# Designing a nanobody against a Vagococcus ASCH domain-containing protein

Target, an ASCH domain-containing protein from Vagococcus: MTDVIDLWEDFRATSDKSLPLDFTLLQFGNTKEMANDLANLVMTGEKTATSSLVPFNDYRNRKVSEVGDCYLLMGGNKECLAFLQITKTETCSFASITPQFAKEEGDGTFERWLEIHQAYYGHQMTLLGESLQPETKLHCEWFNVIHDLRN

Starting nanobody, numbered sequentially along the chain: QVQLVETGGGLVQTGGSLRLSCKASGRTISRLPMGWFRQAPGKERDFVAKISWDGSSTTYADSVKGRFTISRDNASNMVYLLMNNLKPEDTAVYYCAAGFFIRIGDGLEVLYRYWGQGTQVTVSS

Modelled complex:
């Protein structure tokens, strides 16, 4: 496997854009199967956004993405798939999530998005001794594939 | 490309001390998380210690806590492991490692991609 630092530096050297010096590796999902499925949605253009729970990020002192941040997207076997760049971030309430955002996150329908995220974020809130509410804040991130590494 | 070279291993008696050094070279090395691992004969590679890129956060395996100290000097691209009160069970090949932060789901981990060739530490009774 080609060195990931070399992949990034080679891409930066040929890009017209001002790109940051650093990147973070990224695997969507916690299992190989989920990682492969979500990465495929990114590579086909169906997934262009992701969200995280603000109270849980705060509890863990997790730094969230900023516009311009770059990631190396990896599949479930840690194969290098693409460089991504964050193009927009927004703090939204859980209740404000739209069918369009559900589609951008790769879940297809709002009903599917809601089913998944009520369970996922609900569990995270219970770990904090709280419950998920309509006004609970999410950190929403949008991104583009800026370089496909598969070819 | 990142290269790591360990030095400072050797033979030492129980209760003794050694200081391992790891010289790192390559692009952006001063921004990488670093760690020490060890592998005794016939055993799997075990975590020993890790240090954040700026030195502000250190973590140790329970078996070495209070006896070992990890530190780094980014000006010289060095990472150190000071080993005090050595015991025969500390006998192993010690490896320096560097990696990348990886976001996996909601978690943040280190994926160690660069490894040195190792330096032998032997603690005799």

All structures and binding effects here are calculated, and only experiments could confirm them.

## T28S

Problem: Binder T28, in CDR1, has no lasting contact with the target. Does serine change anything?

Solution: The substitution is predicted to be harmless. S28 makes no lasting contact either, so the missing methyl group probably matters little. The starting sequence remains the working design.

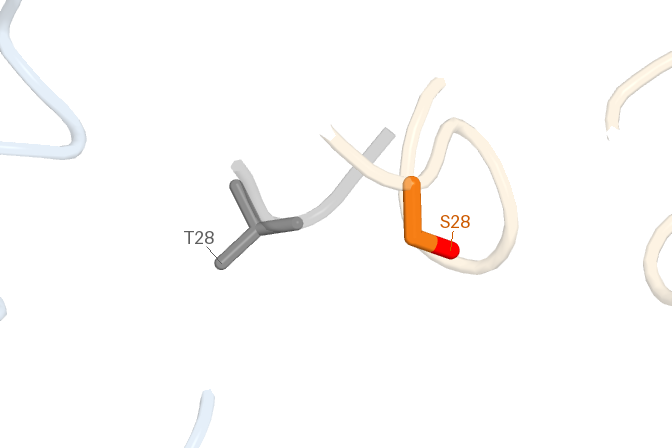
T28S with the old binder overlaid on the new pose, the old side chain gray and the new one orange; target residues, blue in these close-ups, are too distant to appear. Throughout, dashed lines are the polar contacts of just the one model drawn; the discussion ignores those that don't recur across predictions.

## R103P, D106E and R113N

Problem: In CDR3, R103 forms backbone hydrogen bonds with target L25 and Q27, hydrogen bonds with S65 and Y71, and a salt bridge with E141. Binder D106 pairs with target R62 and hydrogen-bonds to R60, Y120 and Q124, while binder R113 grazes target V4. What happens when all three change?

Solution: The calculation strongly disfavors this variant, and it is dropped. P103 only brushes the target, and binder F101 and G105 lose their backbone bonds too. E106 keeps the R60 bond but shifts toward target F56 and L127, while N113 bonds to the backbone of target T2. Proline lacks a backbone NH and could disrupt the pairing between the chains, though its share of the loss is not isolated.

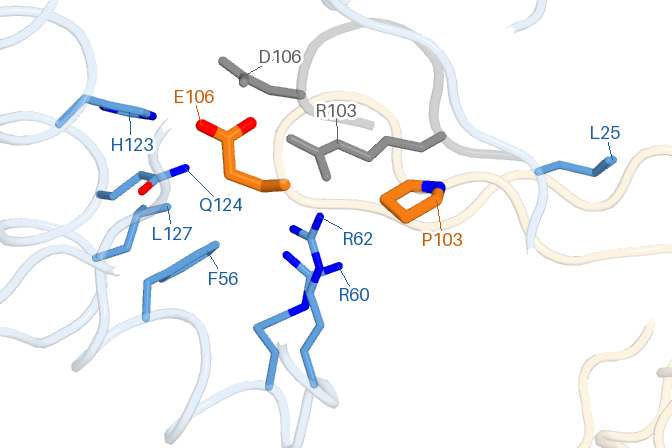
D106E and R103P, with the old binder overlaid, near target L25, F56, R60, R62 and Q124.

## R103I, I104L and Y114H

Problem: Beside binder R103 and its polar network, I104 rests against target Q27. Binder Y114 hydrogen-bonds to target D3 and lies against D3 and I5. How does this trio of substitutions fare?

Solution: It is a far poorer predicted binder and is set aside. No reliable pose emerges, so there are no new contacts to interpret. Losing the arginine's partners is a plausible cause, but any of the three could contribute.

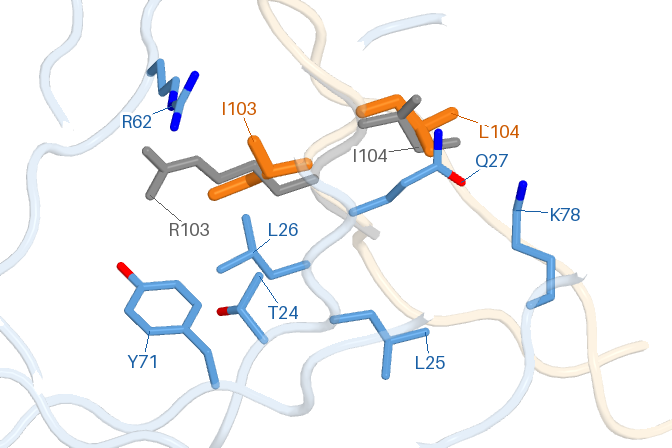
R103I and I104L with target L25, L26, Q27, R62 and Y71.

## L111E

Problem: Binder L111, in CDR3, leans on target L25. Can an acid replace this hydrophobic contact?

Solution: Yes, L111E is a predicted gain and enters the working design. E111 forms a salt bridge with target K78, and binder I102 trades its contact with K78 for one with M74. The lysine likely prefers a charged partner, leaving the isoleucine a more suitable nonpolar neighbor.

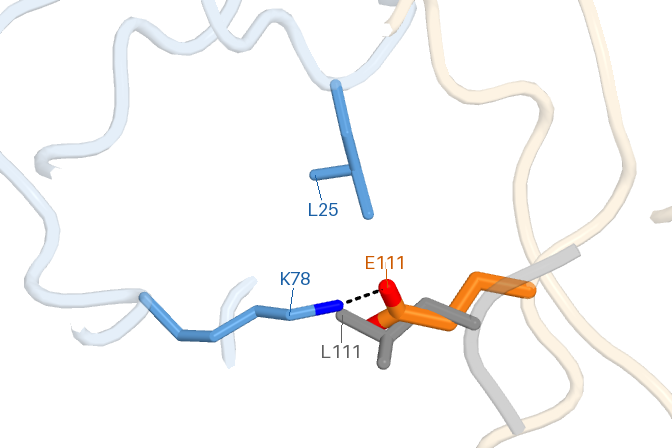
L111E with target L25 and K78.

## G107S

Problem: Binder G107 sits in CDR3 without a persistent target contact. What does a small polar side chain do here?

Solution: Predicted binding is essentially unchanged. S107 finds no regular partner, suggesting that the loop has room for serine but little use for it. Glycine stays.

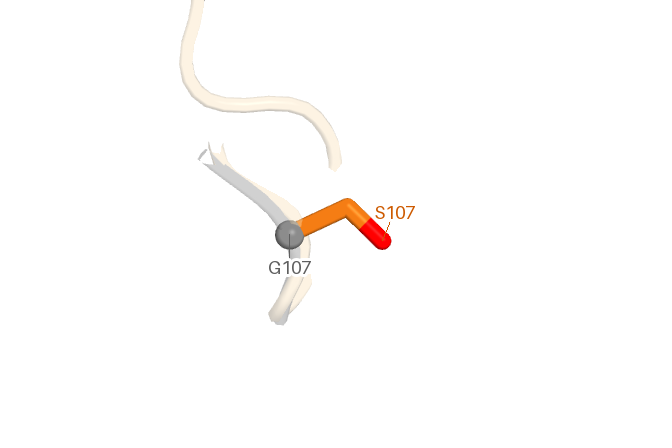
G107S, with no target residue near enough to draw.

## T28A

Problem: In the current working design, binder T28 touches target E9. Does alanine serve as well?

Solution: The calculation is indifferent, and threonine is retained. A28 only skims target I5 and E9. Together with the serine variant, this suggests that the threonine side chain contributes little.

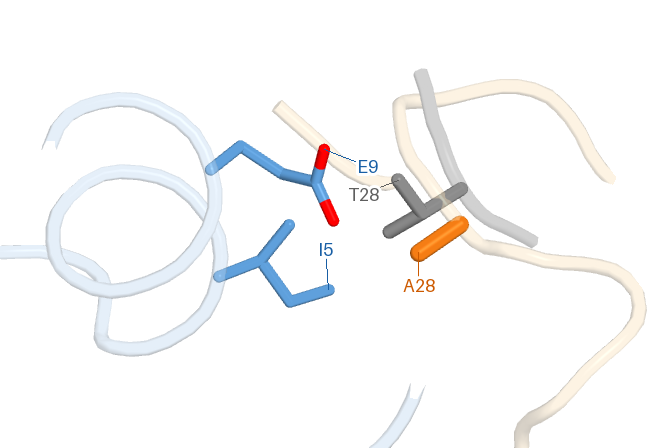
T28A beside target I5 and E9.

## R103L

Problem: Binder R103 bonds to target S65, Y71 and E141, but also lies near the like charge of target R62. Is a neutral leucine preferable?

Solution: R103L is predicted to be harmful, so arginine stays. Leucine preserves the backbone bonds to target L25 and Q27 and the packing against L26 and R62, but loses all three polar side-chain partners. Those apparently outweigh any repulsion from R62.

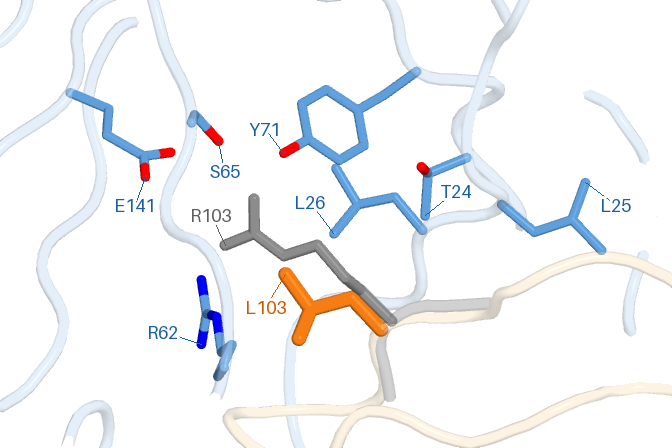
R103L among target L25, L26, R62, S65, Y71 and E141.

## R113Y

Problem: Binder R113 makes only glancing contact with target V4, L25 and M74. Would an aromatic ring suit these nonpolar residues?

Solution: The result is a predicted loss, and the substitution is not kept. Y113 does settle against target M1, V4 and L25, but binder I102 loses M74. The ring may disturb its neighbor's packing, although the contacts do not fully explain the outcome.

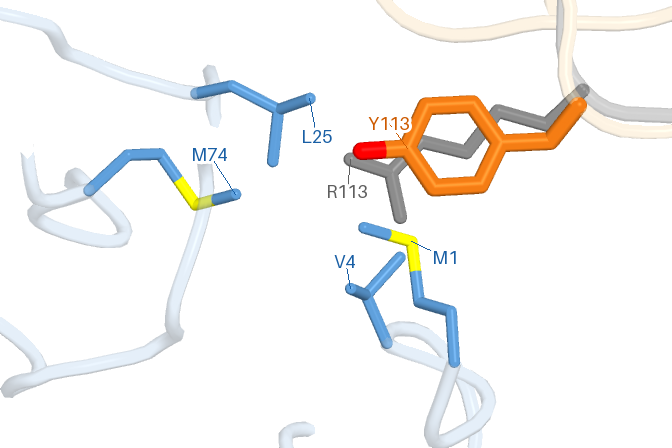
R113Y with target M1, V4, L25 and M74.

## L108I

Problem: Binder L108, in CDR3, just reaches target T24. Does the branching of its side chain matter?

Solution: L108I comes out neutral in the calculation and is not adopted. I108 has no consistent target contact, while binder R27 picks up target I5. Position 108 seems peripheral to the interface.

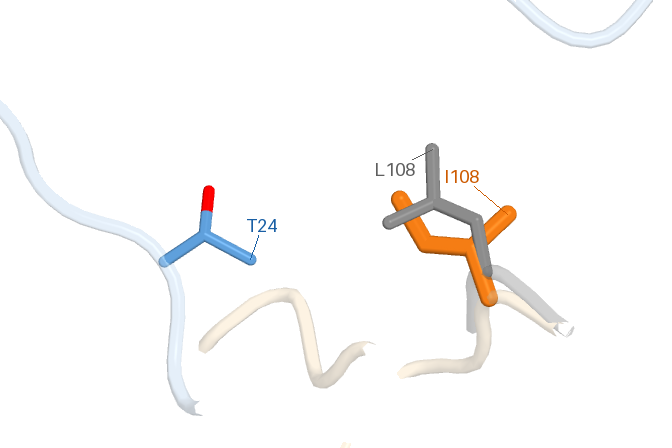
L108I near target T24.

## F100G

Problem: Binder F100, in CDR3, sits against a hydrophobic patch formed by target V4, I5, F23 and L25. What follows from removing its side chain?

Solution: A large predicted loss follows, and F100 stays. The complex cannot be modelled with confidence. Glycine would leave the patch uncovered and loosen the loop, either of which could account for this.

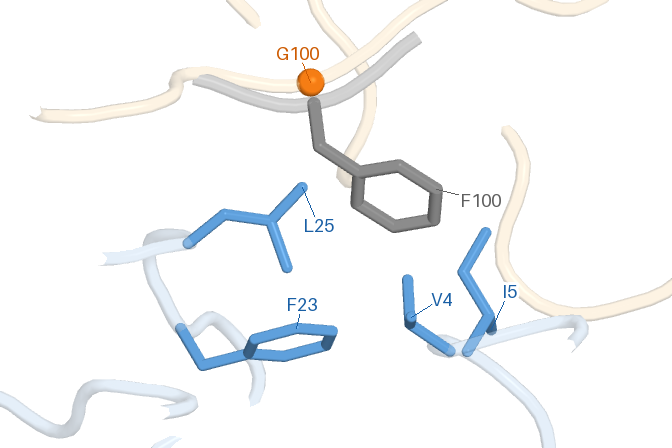
F100G with target V4, I5, F23 and L25.

## R103W

Problem: Binder R103 contacts target L26 and R62 on its way to S65, Y71 and E141. Can tryptophan, also large and a hydrogen-bond donor, stand in?

Solution: The variant is disfavored by the calculation and discarded. W103 retains the backbone bonds and the R62 contact, but loses L26 and the three polar partners. A new backbone bond from binder G105 to target G29 does not compensate. As with leucine, the likely deficit is arginine's charged, hydrogen-bonding tip.

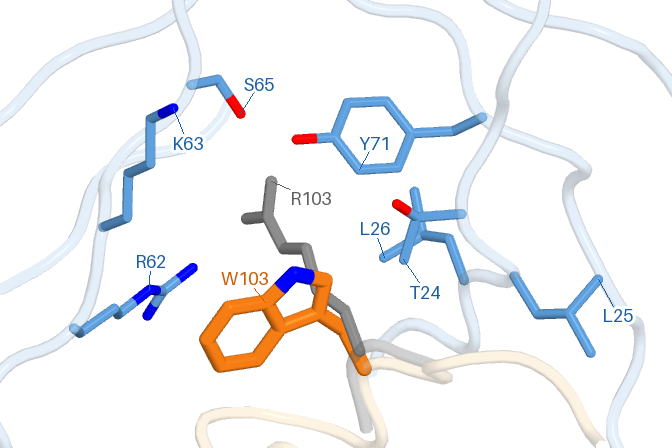
R103W among target L25, L26, R62, S65 and Y71.

## Y114D

Problem: Binder Y114, at the end of CDR3, hydrogen-bonds to target D3 and covers D3 and I5. How does aspartate compare?

Solution: Y114D is predicted to be very harmful and goes no further. D114 holds on to neither residue. It is probably too short to reach, and its negative charge is a poor match for target D3.

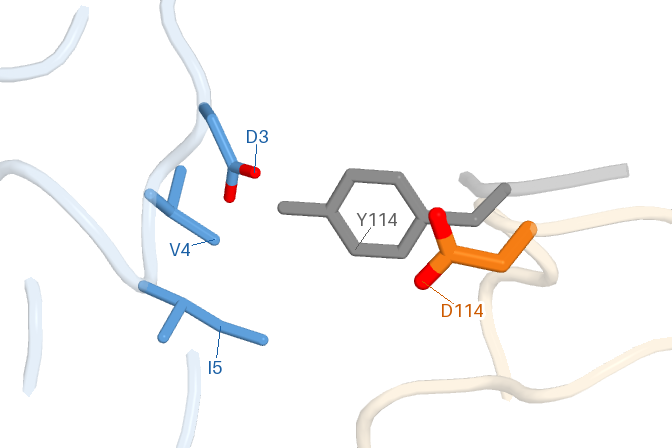
Y114D with target D3, V4 and I5.

## G105T

Problem: Binder G105 makes a backbone hydrogen bond with target Q27. What does adding a side chain do?

Solution: It gives a poorer predicted binder, so glycine remains. T105 keeps the bond, and the contacts offer no clear explanation. A branched residue may strain a backbone shape that glycine adopts easily.

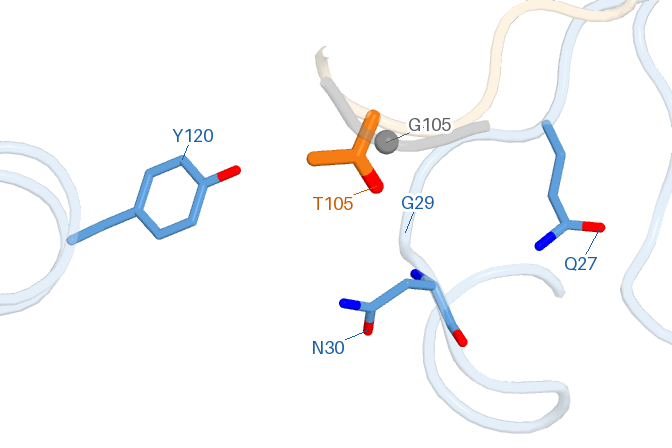
G105T near target Q27, G29, N30 and Y120.

## F100A

Problem: The ring of binder F100 spans target V4, I5, F23 and L25. Is a methyl group enough?

Solution: No, the calculation heavily disfavors alanine, and it is rejected. A100 reaches only L25. Binder R27 and L32 now touch target I5, and binder R113 touches V4, without making up the difference. With the glycine result, this implies that the patch needs substantial nonpolar bulk.

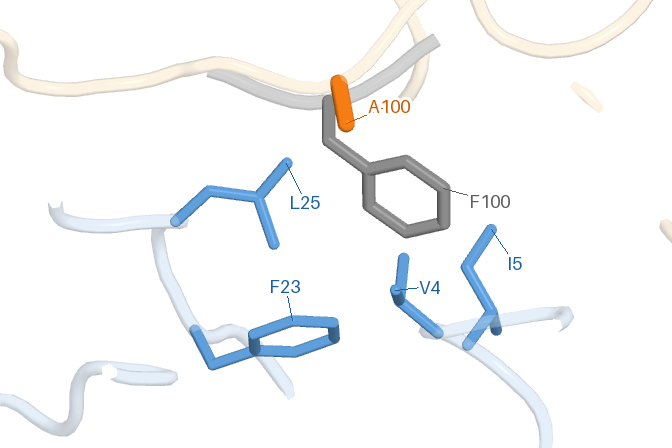
F100A with target V4, I5, F23 and L25.

## F100W, I102V and I104V

Problem: Binder F100 covers the hydrophobic patch, I102 contacts target L25 and M74, and I104 meets target Q27. What if the first grows while the other two shrink?

Solution: Predicted binding falls sharply, with no dependable pose, and the working design stands. Tryptophan may crowd the patch, or the valines may leave gaps. This variant cannot separate those possibilities.

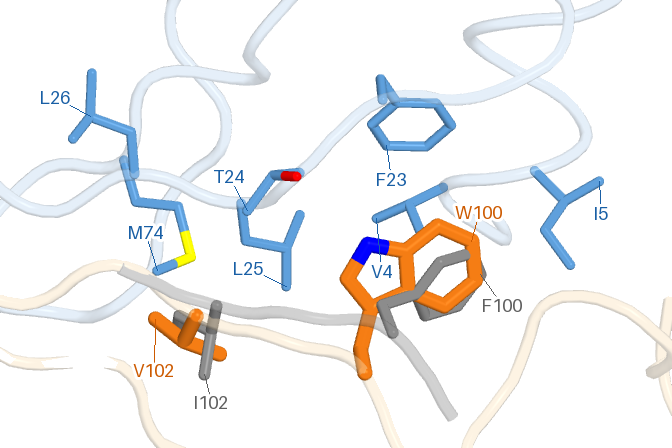
F100W and I102V with target V4, I5, F23, L25 and M74.

## F101L

Problem: Binder F101 engages target L25 through a backbone hydrogen bond. Does its ring matter?

Solution: Replacing it is predicted to be helpful, and F101L joins L111E in the working design. L101 keeps the backbone bond, and binder R31 gains a salt bridge with target E9. The smaller side chain might let CDR1 settle differently, but the local contacts do not reveal why.

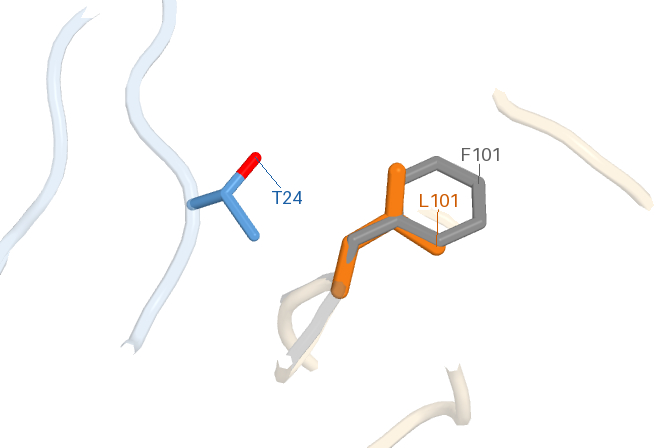
F101L beside target T24.

## S52N, F100L and G107S

Problem: Binder S52, in CDR2, has no regular target contact, F100 occupies the hydrophobic patch, and G107 now grazes target R60. What is their combined effect when changed?

Solution: The variant is about level in predicted binding, and none of its substitutions is carried forward. N52 stays uninvolved, L100 contacts target I5 and L25, and S107 hydrogen-bonds to R60. Binder L32 gains target I5, while binder D106 loses its salt bridge with target R62. Leucine appears large enough for position 100, though the accompanying changes could mask a cost.

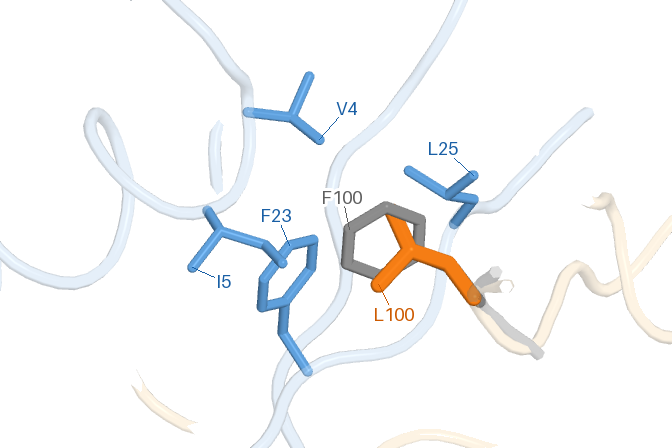
F100L, in the variant with S52N and G107S, against target V4, I5, F23 and L25.

## I29V, F100L and I104L

Problem: Binder I29, in CDR1, makes no sustained target contact. F100 touches target V4, I5, F23 and L25, and I104 lies along target Q27. How does this combination fare?

Solution: The calculation favors it, and all three substitutions enter the working design. V29 remains out of contact, L100 meets target I5, F23 and L25, and L104 keeps Q27. Binder L32 gains target I5 and binder R113 gains V4 and L25, though binder D106 again loses its R62 salt bridge. Several side chains may now share the patch more snugly, but no single substitution can be credited.

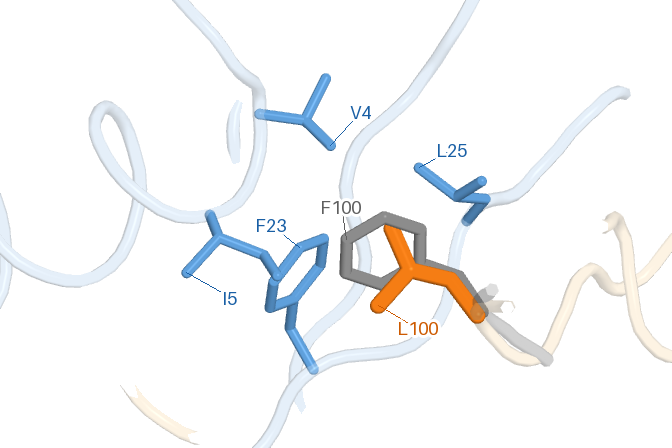
F100L, in the variant with I29V and I104L, against target V4, I5, F23 and L25.

## The resulting design

The best design carries I29V, F100L, F101L, I104L and L111E. It is a far better predicted binder than the start, with a confidently modelled interface.

Its sequence: QVQLVETGGGLVQTGGSLRLSCKASGRTVSRLPMGWFRQAPGKERDFVAKISWDGSSTTYADSVKGRFTISRDNASNMVYLLMNNLKPEDTAVYYCAAGLLIRLGDGLEVEYRYWGQGTQVTVSS

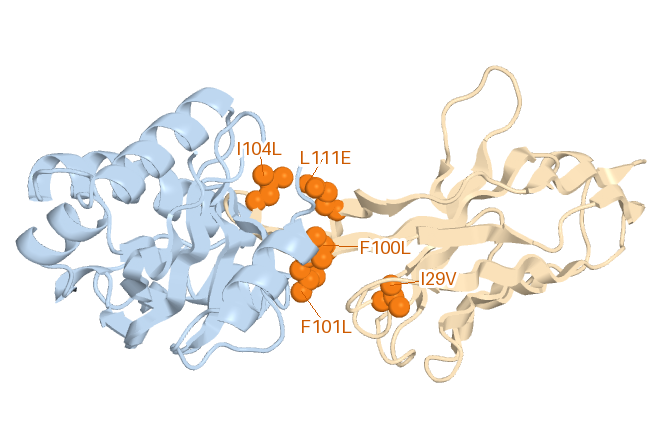
The final complex, with the target pale blue, the binder pale orange and the substituted side chains as orange spheres.

## What this target wants from a binder

The predictions favor a CDR3 that runs along the target's L25 to Q27 strand, with backbone hydrogen bonds from binder positions 101, 103 and 105. Leucine is preferred to phenylalanine at 101, and glycine to threonine at 105. Arginine at 103, which reaches target S65, Y71 and E141, outperforms both leucine and tryptophan in the calculation.

Against target I5, F23 and L25, the models favor a sizeable hydrophobic residue at binder position 100, either leucine or phenylalanine, with I102 covering target L25 and M74 nearby. They also favor tyrosine at 114 for target D3 and I5, and glutamate at 111 for target K78. In the final model, binder D106 bonds to target R60, Y120 and Q124, while binder R27 and R31 pair with the acidic target residues D6, E9, D10 and D22. None of these three binder residues was varied alone.

Small changes at binder positions 28, 107 and 108 make little predicted difference. The calculations argue against glycine or alanine at 100, aspartate at 114, tyrosine at 113, and giving up the arginine at 103.